# A Phenylalanine at the Center: Editing a Minibinder Against SepF

An exposed phenylalanine on a helix is the landmark of this site. It is large, flat and greasy, and several parts of the binder converge on it. The target is the cell division protein SepF from Acholeplasmataceae, part of the machinery that tethers the bacterial division ring to the membrane. Structures and binding effects alike are computed in this document, not observed.

Target sequence: MARKGFKFTEYKDLTGKQKKKSRSLLTSYDRMKYYTVSYGTEAEIFDIANFVLSGRPVLANFNDIPSKEANQMLSFLAGVVYATEGEICQISDTLFLFARKEEYEDGSLYQYIQDTK

Starting binder sequence: DYELLSEYEESESYSSEDFTIYAYLKVRVLRKKGDKSGRVLIKAEVKLIKEDKDGDTFERSFTIRRTVSKDKADEAVDRLKAFLKGMIEFLKNR

Predicted starting complex, target first:
Amino acid sequence: MARKGFKFTEYKDLTGKQKKKSRSLLTSYDRMKYYTVSYGTEAEIFDIANFVLSGRPVLANFNDIPSKEANQMLSFLAGVVYATEGEICQISDTLFLFARKEEYEDGSLYQYIQDTK
Amino acid sequence: DYELLSEYEESESYSSEDFTIYAYLKVRVLRKKGDKSGRVLIKAEVKLIKEDKDGDTFERSFTIRRTVSKDKADEAVDRLKAFLKGMIEFLKNR
């Protein structure tokens, strides 16, 4: 199966109780939000922060704004990621992945990051 | 179904001739009754208000829910306090 990076426990090994606690079969990669930053506004920054804080990884593209504004936004979003023990990963020159610690637990984001190298 | 283990409130403000920023953080550390796992729920509520000199306001709120081990709860709260200060610093320059 695609995305078989979940290699520590096969689905057939789960009990009925564990299957109930697995409320979504979607990986963190499957729930990832692609966000194009158009203006570098406070509203856009807080939109990204809300996605991350609510548990959606964000793949943010800063290609459409000057690097100075992009760096200011990156600095703020580093604080969001810090507050949730997450990580920022630069995927390309203007494309950055933001997610809190919990979203890395299924391995799908690490697999995506490896696949882009 | 939860018991409250601790609660923290913190507010910060910044004022200049152009605007005032108010920031509020409330963090509750909760444990599900009967749970022996040694884990706690961190529930944080953050509110930001920026008011300019004309009386126009900007408001954002966040709710953050994280489950962490009890041994790491204090660090998790400290990171949220640092985030509150970072938000004020960011809004000061916007």

The landmark is target Phe46. In the starting model, binder Leu48, Phe58, Arg60 and Phe62, all on strands, and Leu91, on the first helix, rested against it. Farther along, binder Arg66 faced the acidic target residues Glu85 and Glu102, while binder Phe83 and Phe90, on the same helix as Leu91, met target Phe76. Each candidate below was compared with the template, meaning the best design so far.

## F83L

The F83L candidate had far higher predicted affinity than the template and replaced it. Binder Phe83, on the helix, had touched target Phe76, Gly79, Val80 and Ala83. Leu83 kept Val80 and Ala83 and added Leu53. Elsewhere, binder Phe58 reached target Ala43, and Arg60 gained a salt bridge with Asp47 and a hydrogen bond to the backbone of Ala43. The smaller side chain probably let the binder settle more favorably.

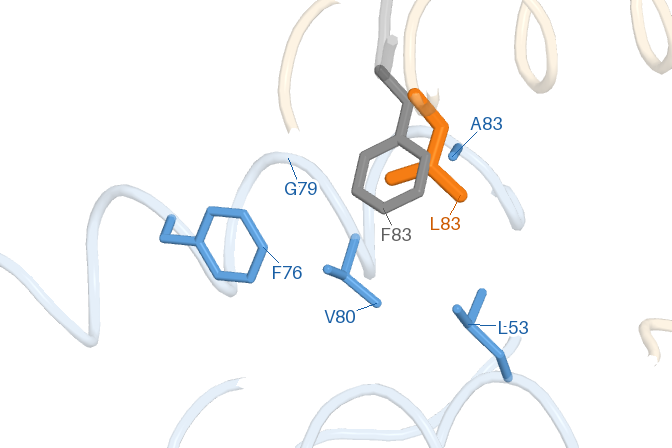
Close-up of F83L, with the old side chain in gray, the new one in orange and target residues Leu53, Phe76, Gly79, Val80 and Ala83 in blue. Dashes in these pictures mark polar contacts in a single prediction; a bond that most other predictions lack is treated as absent in the text.

## F58L/R66V/K72A

Predicted affinity was far lower for F58L/R66V/K72A, so the template stayed. In the template, strand residue Phe58 touched target Glu42, Ala43 and Phe46. Arg66 bridged to target Glu85 and Glu102 and bonded to the backbone of Thr84, while helix residue Lys72 had no steady partner. The variant's placement was too uncertain to read new contacts. Losing a positive charge opposite two acids probably hurt, but the three edits cannot be separated here.

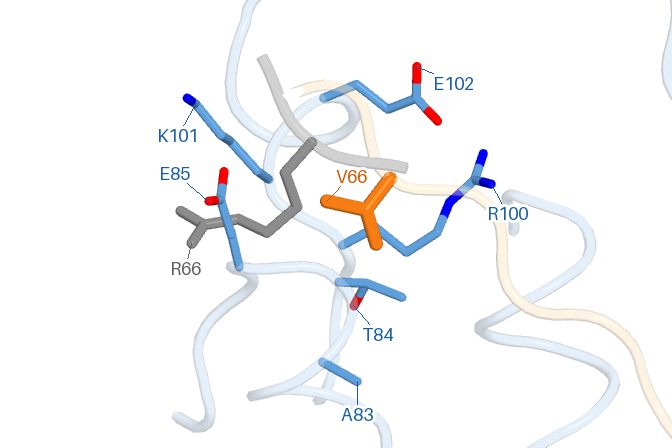
Close-up of R66V near target Ala83, Thr84, Glu85, Arg100, Lys101 and Glu102.

## I64L

With I64L, predicted affinity was far lower, and the edit was dropped. Strand residue Ile64 touched target Leu53, and so did Leu64. The whole pose shifted, however. Binder Lys50 lost its salt bridge with target Glu42, and Arg60 its hydrogen bond to the backbone of Ala43. Both side chains are greasy and equal in size, so the local contact does not explain the drop.

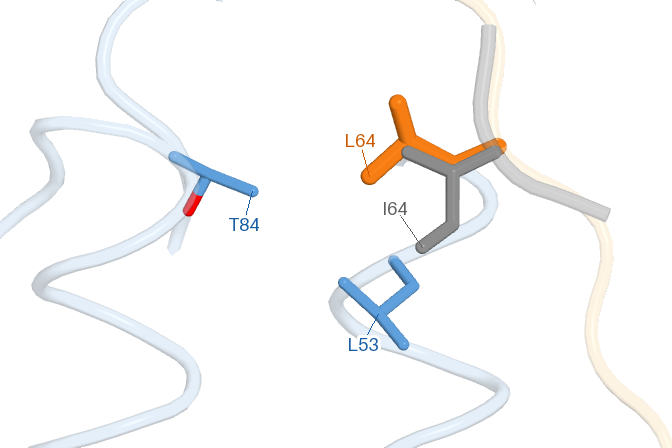
Close-up of I64L, the old binder laid onto the new pose, with target Leu53 and Thr84.

## L80F

L80F left predicted affinity about the same, and the template was kept. Leu80, on the helix, had no steady target contact, and Phe80 only grazed target Ala83. The added aromatic bulk apparently found little to hold.

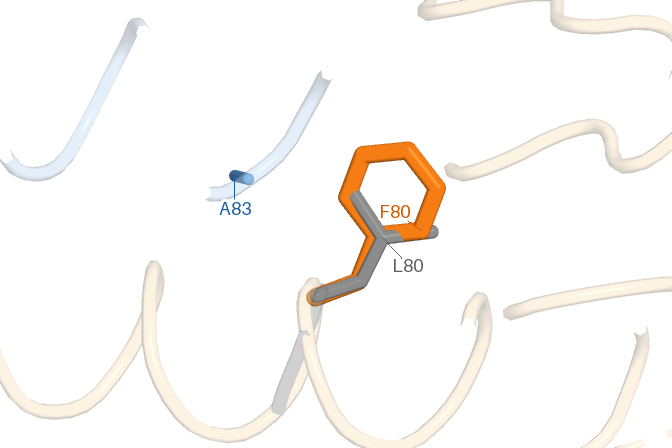
Close-up of L80F, the old binder laid onto the new pose, with target Ala83.

## R65Q/R66K/M87L

The R65Q/R66K/M87L candidate came out with far lower predicted affinity and was not carried forward. On the strand, Arg65 had made a backbone hydrogen bond to target Arg100, which Gln65 lacked. Lys66 kept the salt bridge with target Glu85 but lost Glu102 and Thr84. On the helix, Leu87 still touched target Phe46 and Phe76, as Met87 had. Arg60 also lost its links to target Ala43 and Asp47. Lysine's positive charge alone seems not to have replaced all that arginine did, though the edits came together.

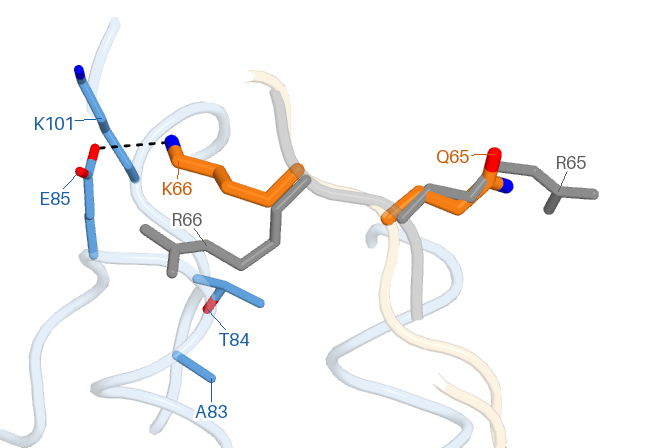
Close-up of R66K and R65Q, the old binder laid onto the new pose, with target Ala83, Thr84, Glu85 and Lys101.

## R79N

Predicted affinity fell far below the template's with R79N, which was set aside. Helix residue Arg79 had hydrogen-bonded to the backbone of target Tyr82 and lain against Tyr82, Ala83 and Glu85. The model gave no dependable placement for Asn79. Asparagine is shorter and uncharged, so it probably could not cover the same ground beside an acidic residue.

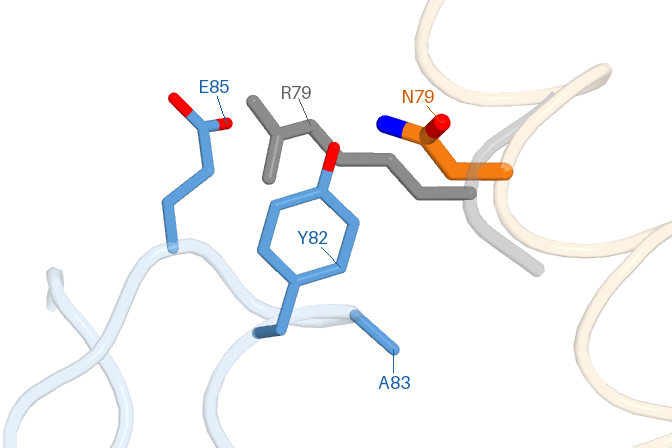
Close-up of R79N, the variant laid onto the earlier design's pose, with target Tyr82, Ala83 and Glu85.

## R60N

For R60N, predicted affinity was far lower, and the template did not change. Strand residue Arg60 had paired with target Asp47, bonded to the backbone of Ala43 and covered Phe46. Asn60 still touched Phe46 and formed a new hydrogen bond with target Asn50, but the salt bridge was gone. A neutral side chain cannot pair with Asp47's charge, a likely part of the loss.

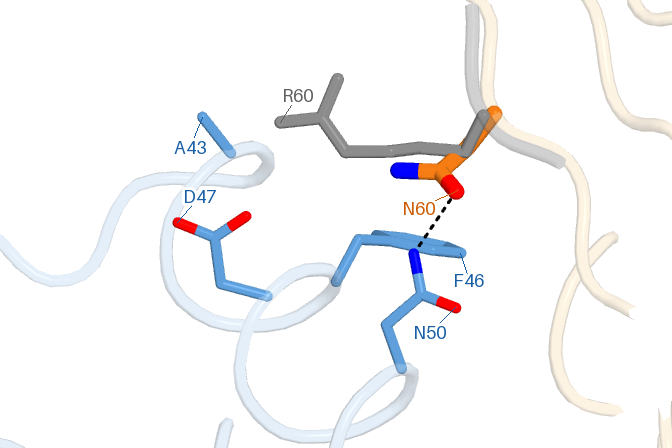
Close-up of R60N with target Ala43, Phe46, Asp47 and Asn50.

## L48F

L48F gave lower predicted affinity, so Leu48 remained. This strand residue had rested on target Phe46, whereas Phe48 had no steady target contact. Arg60 lost its bonds to target Ala43 and Asp47, while binder Arg66 and Ala82 picked up contacts with target Glu85 and Tyr82. The larger ring was probably too bulky for this spot.

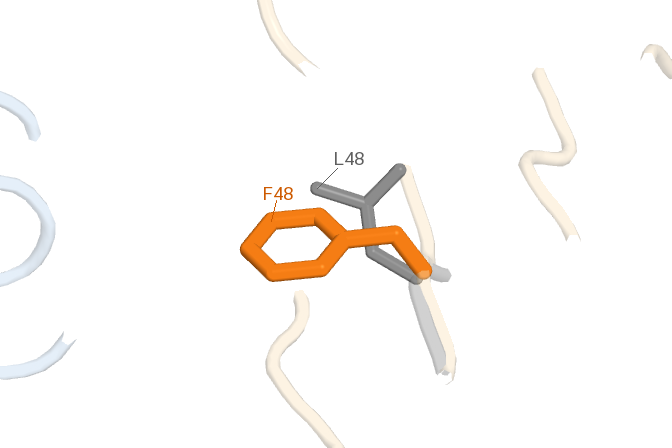
Close-up of L48F, the old binder laid onto the new pose, with no target residue drawn.

## L91A

The L91A candidate had far lower predicted affinity and was left behind. Leu91, on the helix, had touched target Glu42 and Phe46; Ala91 kept only Glu42. Binder Phe58 also came away from Phe46, and Arg60 lost its links to Ala43 and Asp47. A few new contacts formed elsewhere without making up the difference. Alanine is probably too small to cover Phe46 from here.

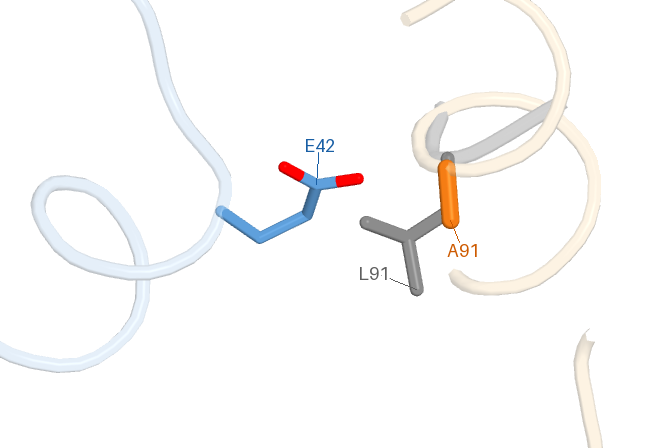
Close-up of L91A, the old binder laid onto the new pose, with target Glu42.

## R60F/F62Y/R94Q

R60F/F62Y/R94Q brought far lower predicted affinity, and none of the three was kept. Arg60 had its salt bridge with target Asp47, and neighboring Phe62 touched target Phe46, Asn50 and Leu53. Arg94, at the chain's end, bonded to the backbone of target Gly40 and lay on Glu42. The new pose was not reliable enough to read. Removing two positive charges near target acids may have contributed, but the edits' shares are unknown.

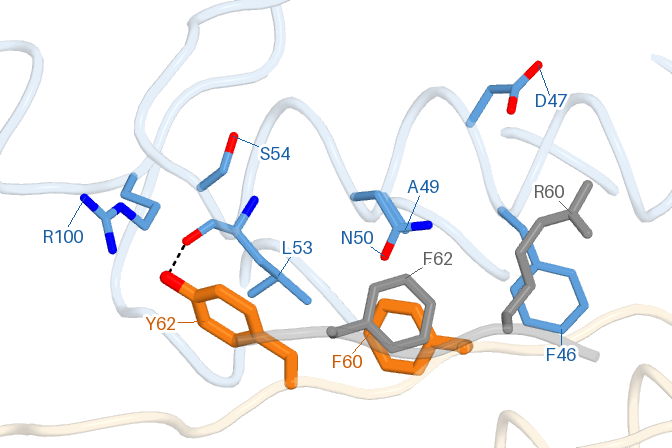
Close-up of F62Y and R60F with target Phe46, Asp47, Ala49, Asn50, Leu53, Ser54 and Arg100.

## R66V

Tested alone, R66V produced far lower predicted affinity, and Arg66 stayed. This strand arginine had bridged to target Glu85 and Glu102 and bonded to the backbone of Thr84. No trustworthy pose emerged for Val66. Valine has no charge to offer the two acids, the likeliest reason for the drop. The edit was therefore damaging enough by itself to account for a large loss in the earlier F58L/R66V/K72A set.

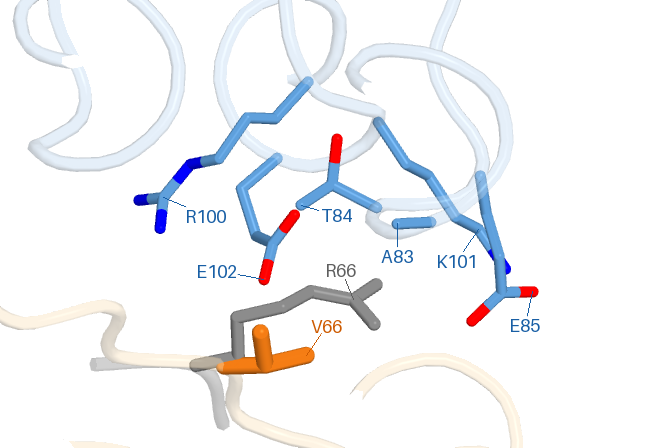
Close-up of R66V, the variant laid onto the earlier design's pose, with target Ala83, Thr84, Glu85, Arg100, Lys101 and Glu102.

## F58Q

With F58Q, predicted affinity was lower, and the template held. Phe58 had touched target Glu42, Ala43 and Phe46; Gln58 made no steady contact. Arg60 again lost its bonds to Ala43 and Asp47, and Met87 left Phe46. A polar side chain is probably a poor partner for the greasy face of Phe46.

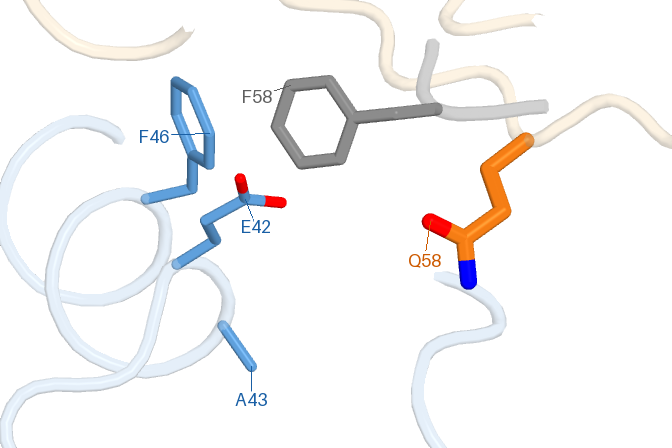
Close-up of F58Q with target Glu42, Ala43 and Phe46.

## L91I

L91I resulted in far lower predicted affinity, so Leu91 was retained. Ile91 still touched target Phe46 but not Glu42. Binder Met87 and Phe90 both came off Phe46, and Arg60 lost its hydrogen bond to the backbone of Ala43. Since isoleucine matches leucine in size and greasiness, neither property explains the result; the position appears sensitive to side-chain shape.

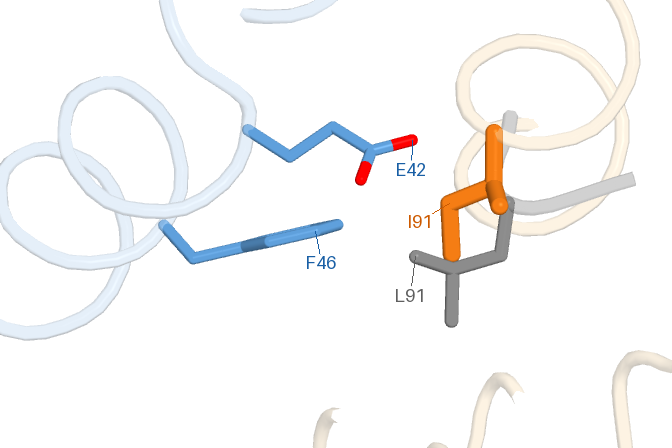
Close-up of L91I with target Glu42 and Phe46.

## L48F/R60M/F90M

Predicted affinity was far lower once L48F/R60M/F90M were combined, and the template stood. Leu48 and Arg60 had met target Phe46 from the strands, and Phe90 had touched Glu42, Ile45, Phe46 and Phe76 from the helix. The candidate's pose could not be relied on. Met60 could not pair with target Asp47, a plausible contributor, though the blame cannot be divided.

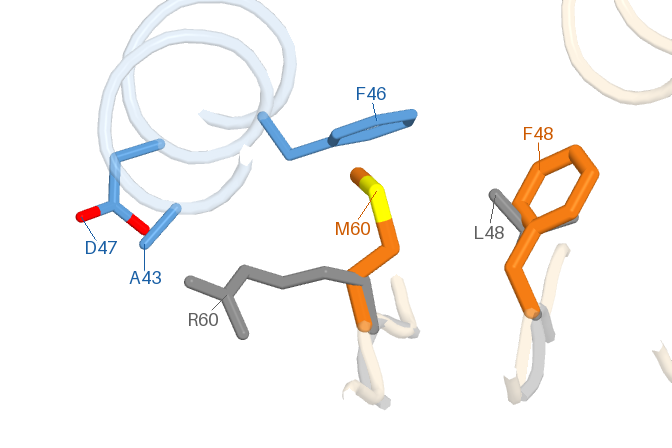
Close-up of R60M and L48F, the variant laid onto the earlier design's pose, with target Ala43, Phe46 and Asp47.

## F58E/F62Y/R66N

F58E/F62Y/R66N also had far lower predicted affinity, and the edits were discarded. They altered two aromatic strand residues at target Phe46 and the arginine facing Glu85 and Glu102. No dependable pose was available. Glu58 would bring a negative charge toward target Glu42, while Asn66 would remove a positive one from the acidic patch; both probably work against binding, in unknown proportion.

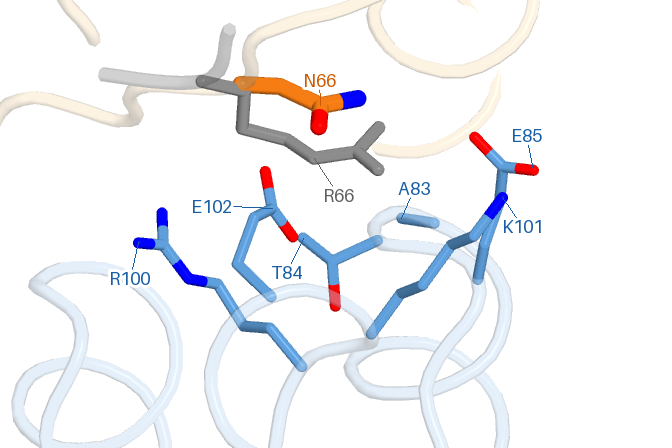
Close-up of R66N, the variant laid onto the earlier design's pose, with target Ala83, Thr84, Glu85, Arg100, Lys101 and Glu102.

## R65F/R66K/F90A

The R65F/R66K/F90A candidate showed far lower predicted affinity and did not advance. Its pose was too uncertain to show what became of Arg65's backbone bond to target Arg100 or Arg66's contacts. Ala90 is much smaller than Phe90 and probably could not span target Glu42, Ile45, Phe46 and Phe76, but no single edit can be held responsible.

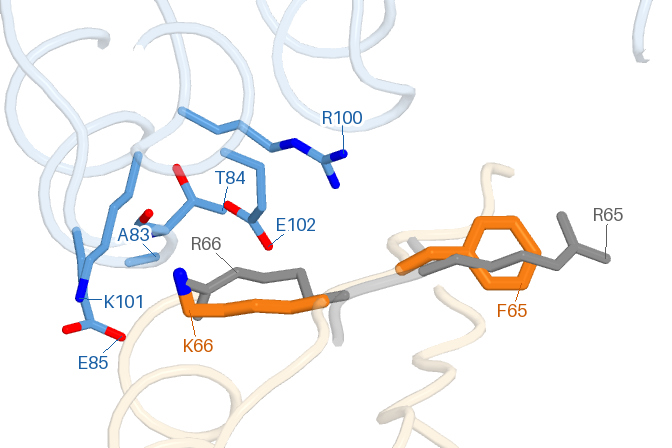
Close-up of R66K and R65F, the variant laid onto the earlier design's pose, with target Ala83, Thr84, Glu85, Arg100, Lys101 and Glu102.

## E10H/K72R/K92R

E10H/K72R/K92R achieved higher predicted affinity, and all three edits entered the template. Strand residue 10 and helix residue 92 had no steady target contact before or after. Arg72, on the helix, formed a salt bridge with target Glu85 that Lys72 had not made, despite sitting near the like-charged Lys101. That opposite-charge pairing may have helped, but the edits were not tested separately.

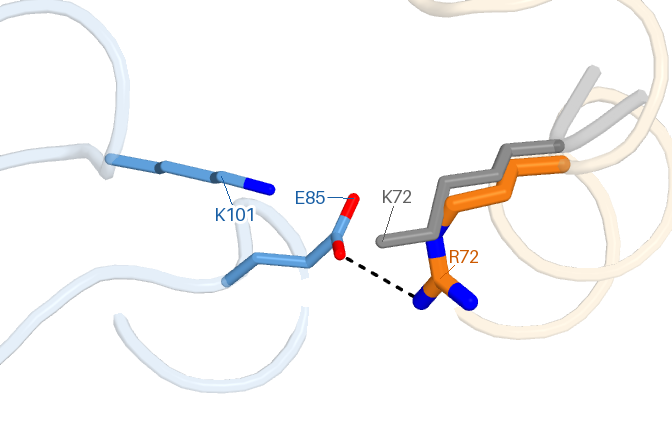
Close-up of K72R with target Glu85 and Lys101.

## T67E/R72D/F90Y

For T67E/R72D/F90Y, predicted affinity was about the same, so the template remained. Residue 67, on the strand, stayed at the fringe of target Glu102. Asp72 lost the salt bridge with Glu85, as expected between like charges. Tyr90 kept all of Phe90's contacts, with target Glu42, Ile45, Phe46 and Phe76. The lost bridge brought no net penalty, so either it mattered little or another edit offset it.

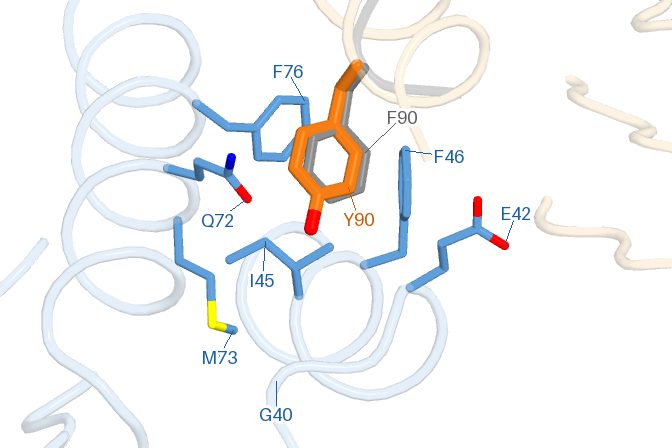
Close-up of F90Y with target Gly40, Glu42, Ile45, Phe46, Gln72, Met73 and Phe76.

## The Final Design

The best design carried F83L/E10H/K72R/K92R, and its predicted affinity was far higher than the starting binder's.

Final binder sequence: DYELLSEYEHSESYSSEDFTIYAYLKVRVLRKKGDKSGRVLIKAEVKLIKEDKDGDTFERSFTIRRTVSKDRADEAVDRLKALLKGMIEFLRNR

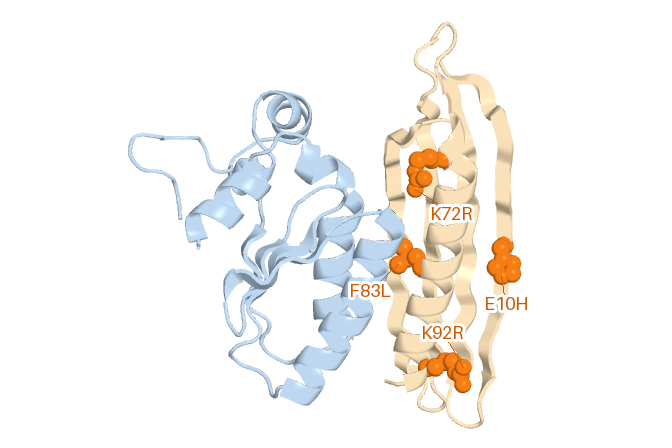
The whole final complex, with the target in pale blue, the binder in pale orange and the side chains that differ from the start as orange spheres.

## What This Target Wants From a Binder

The predictions favored a greasy enclosure around target Phe46. Binder position 91 called for leucine: both alanine and isoleucine were far worse. Position 48 also favored leucine over bulkier phenylalanine, and position 58 favored phenylalanine over polar glutamine. At position 83, leucine was much better than phenylalanine. Position 64 favored isoleucine, although its contact with target Leu53 does not say why.

Around this enclosure, the predictions favored arginines. Arg60 suited target Asp47, and asparagine there was costly. Arg66 suited Glu85 and Glu102; valine failed alone, and lysine and asparagine appeared only in losing sets. Arg79, beside Tyr82 and Glu85, did not tolerate asparagine.

Other positions remain less certain. Phe62, Arg65 and Arg94 changed only within losing sets, so keeping them is the cautious choice. Phe90 gave way to tyrosine in a set that held level, while methionine and alanine appeared only in losing ones. Arginine at 72 arrived with a gain, yet aspartate there came without a net loss, so its salt bridge is a modest hope, not a rule. Above all, the predictions advise against shrinking or adding polarity to the side chains around Phe46, and against removing positive charge opposite the target's acids.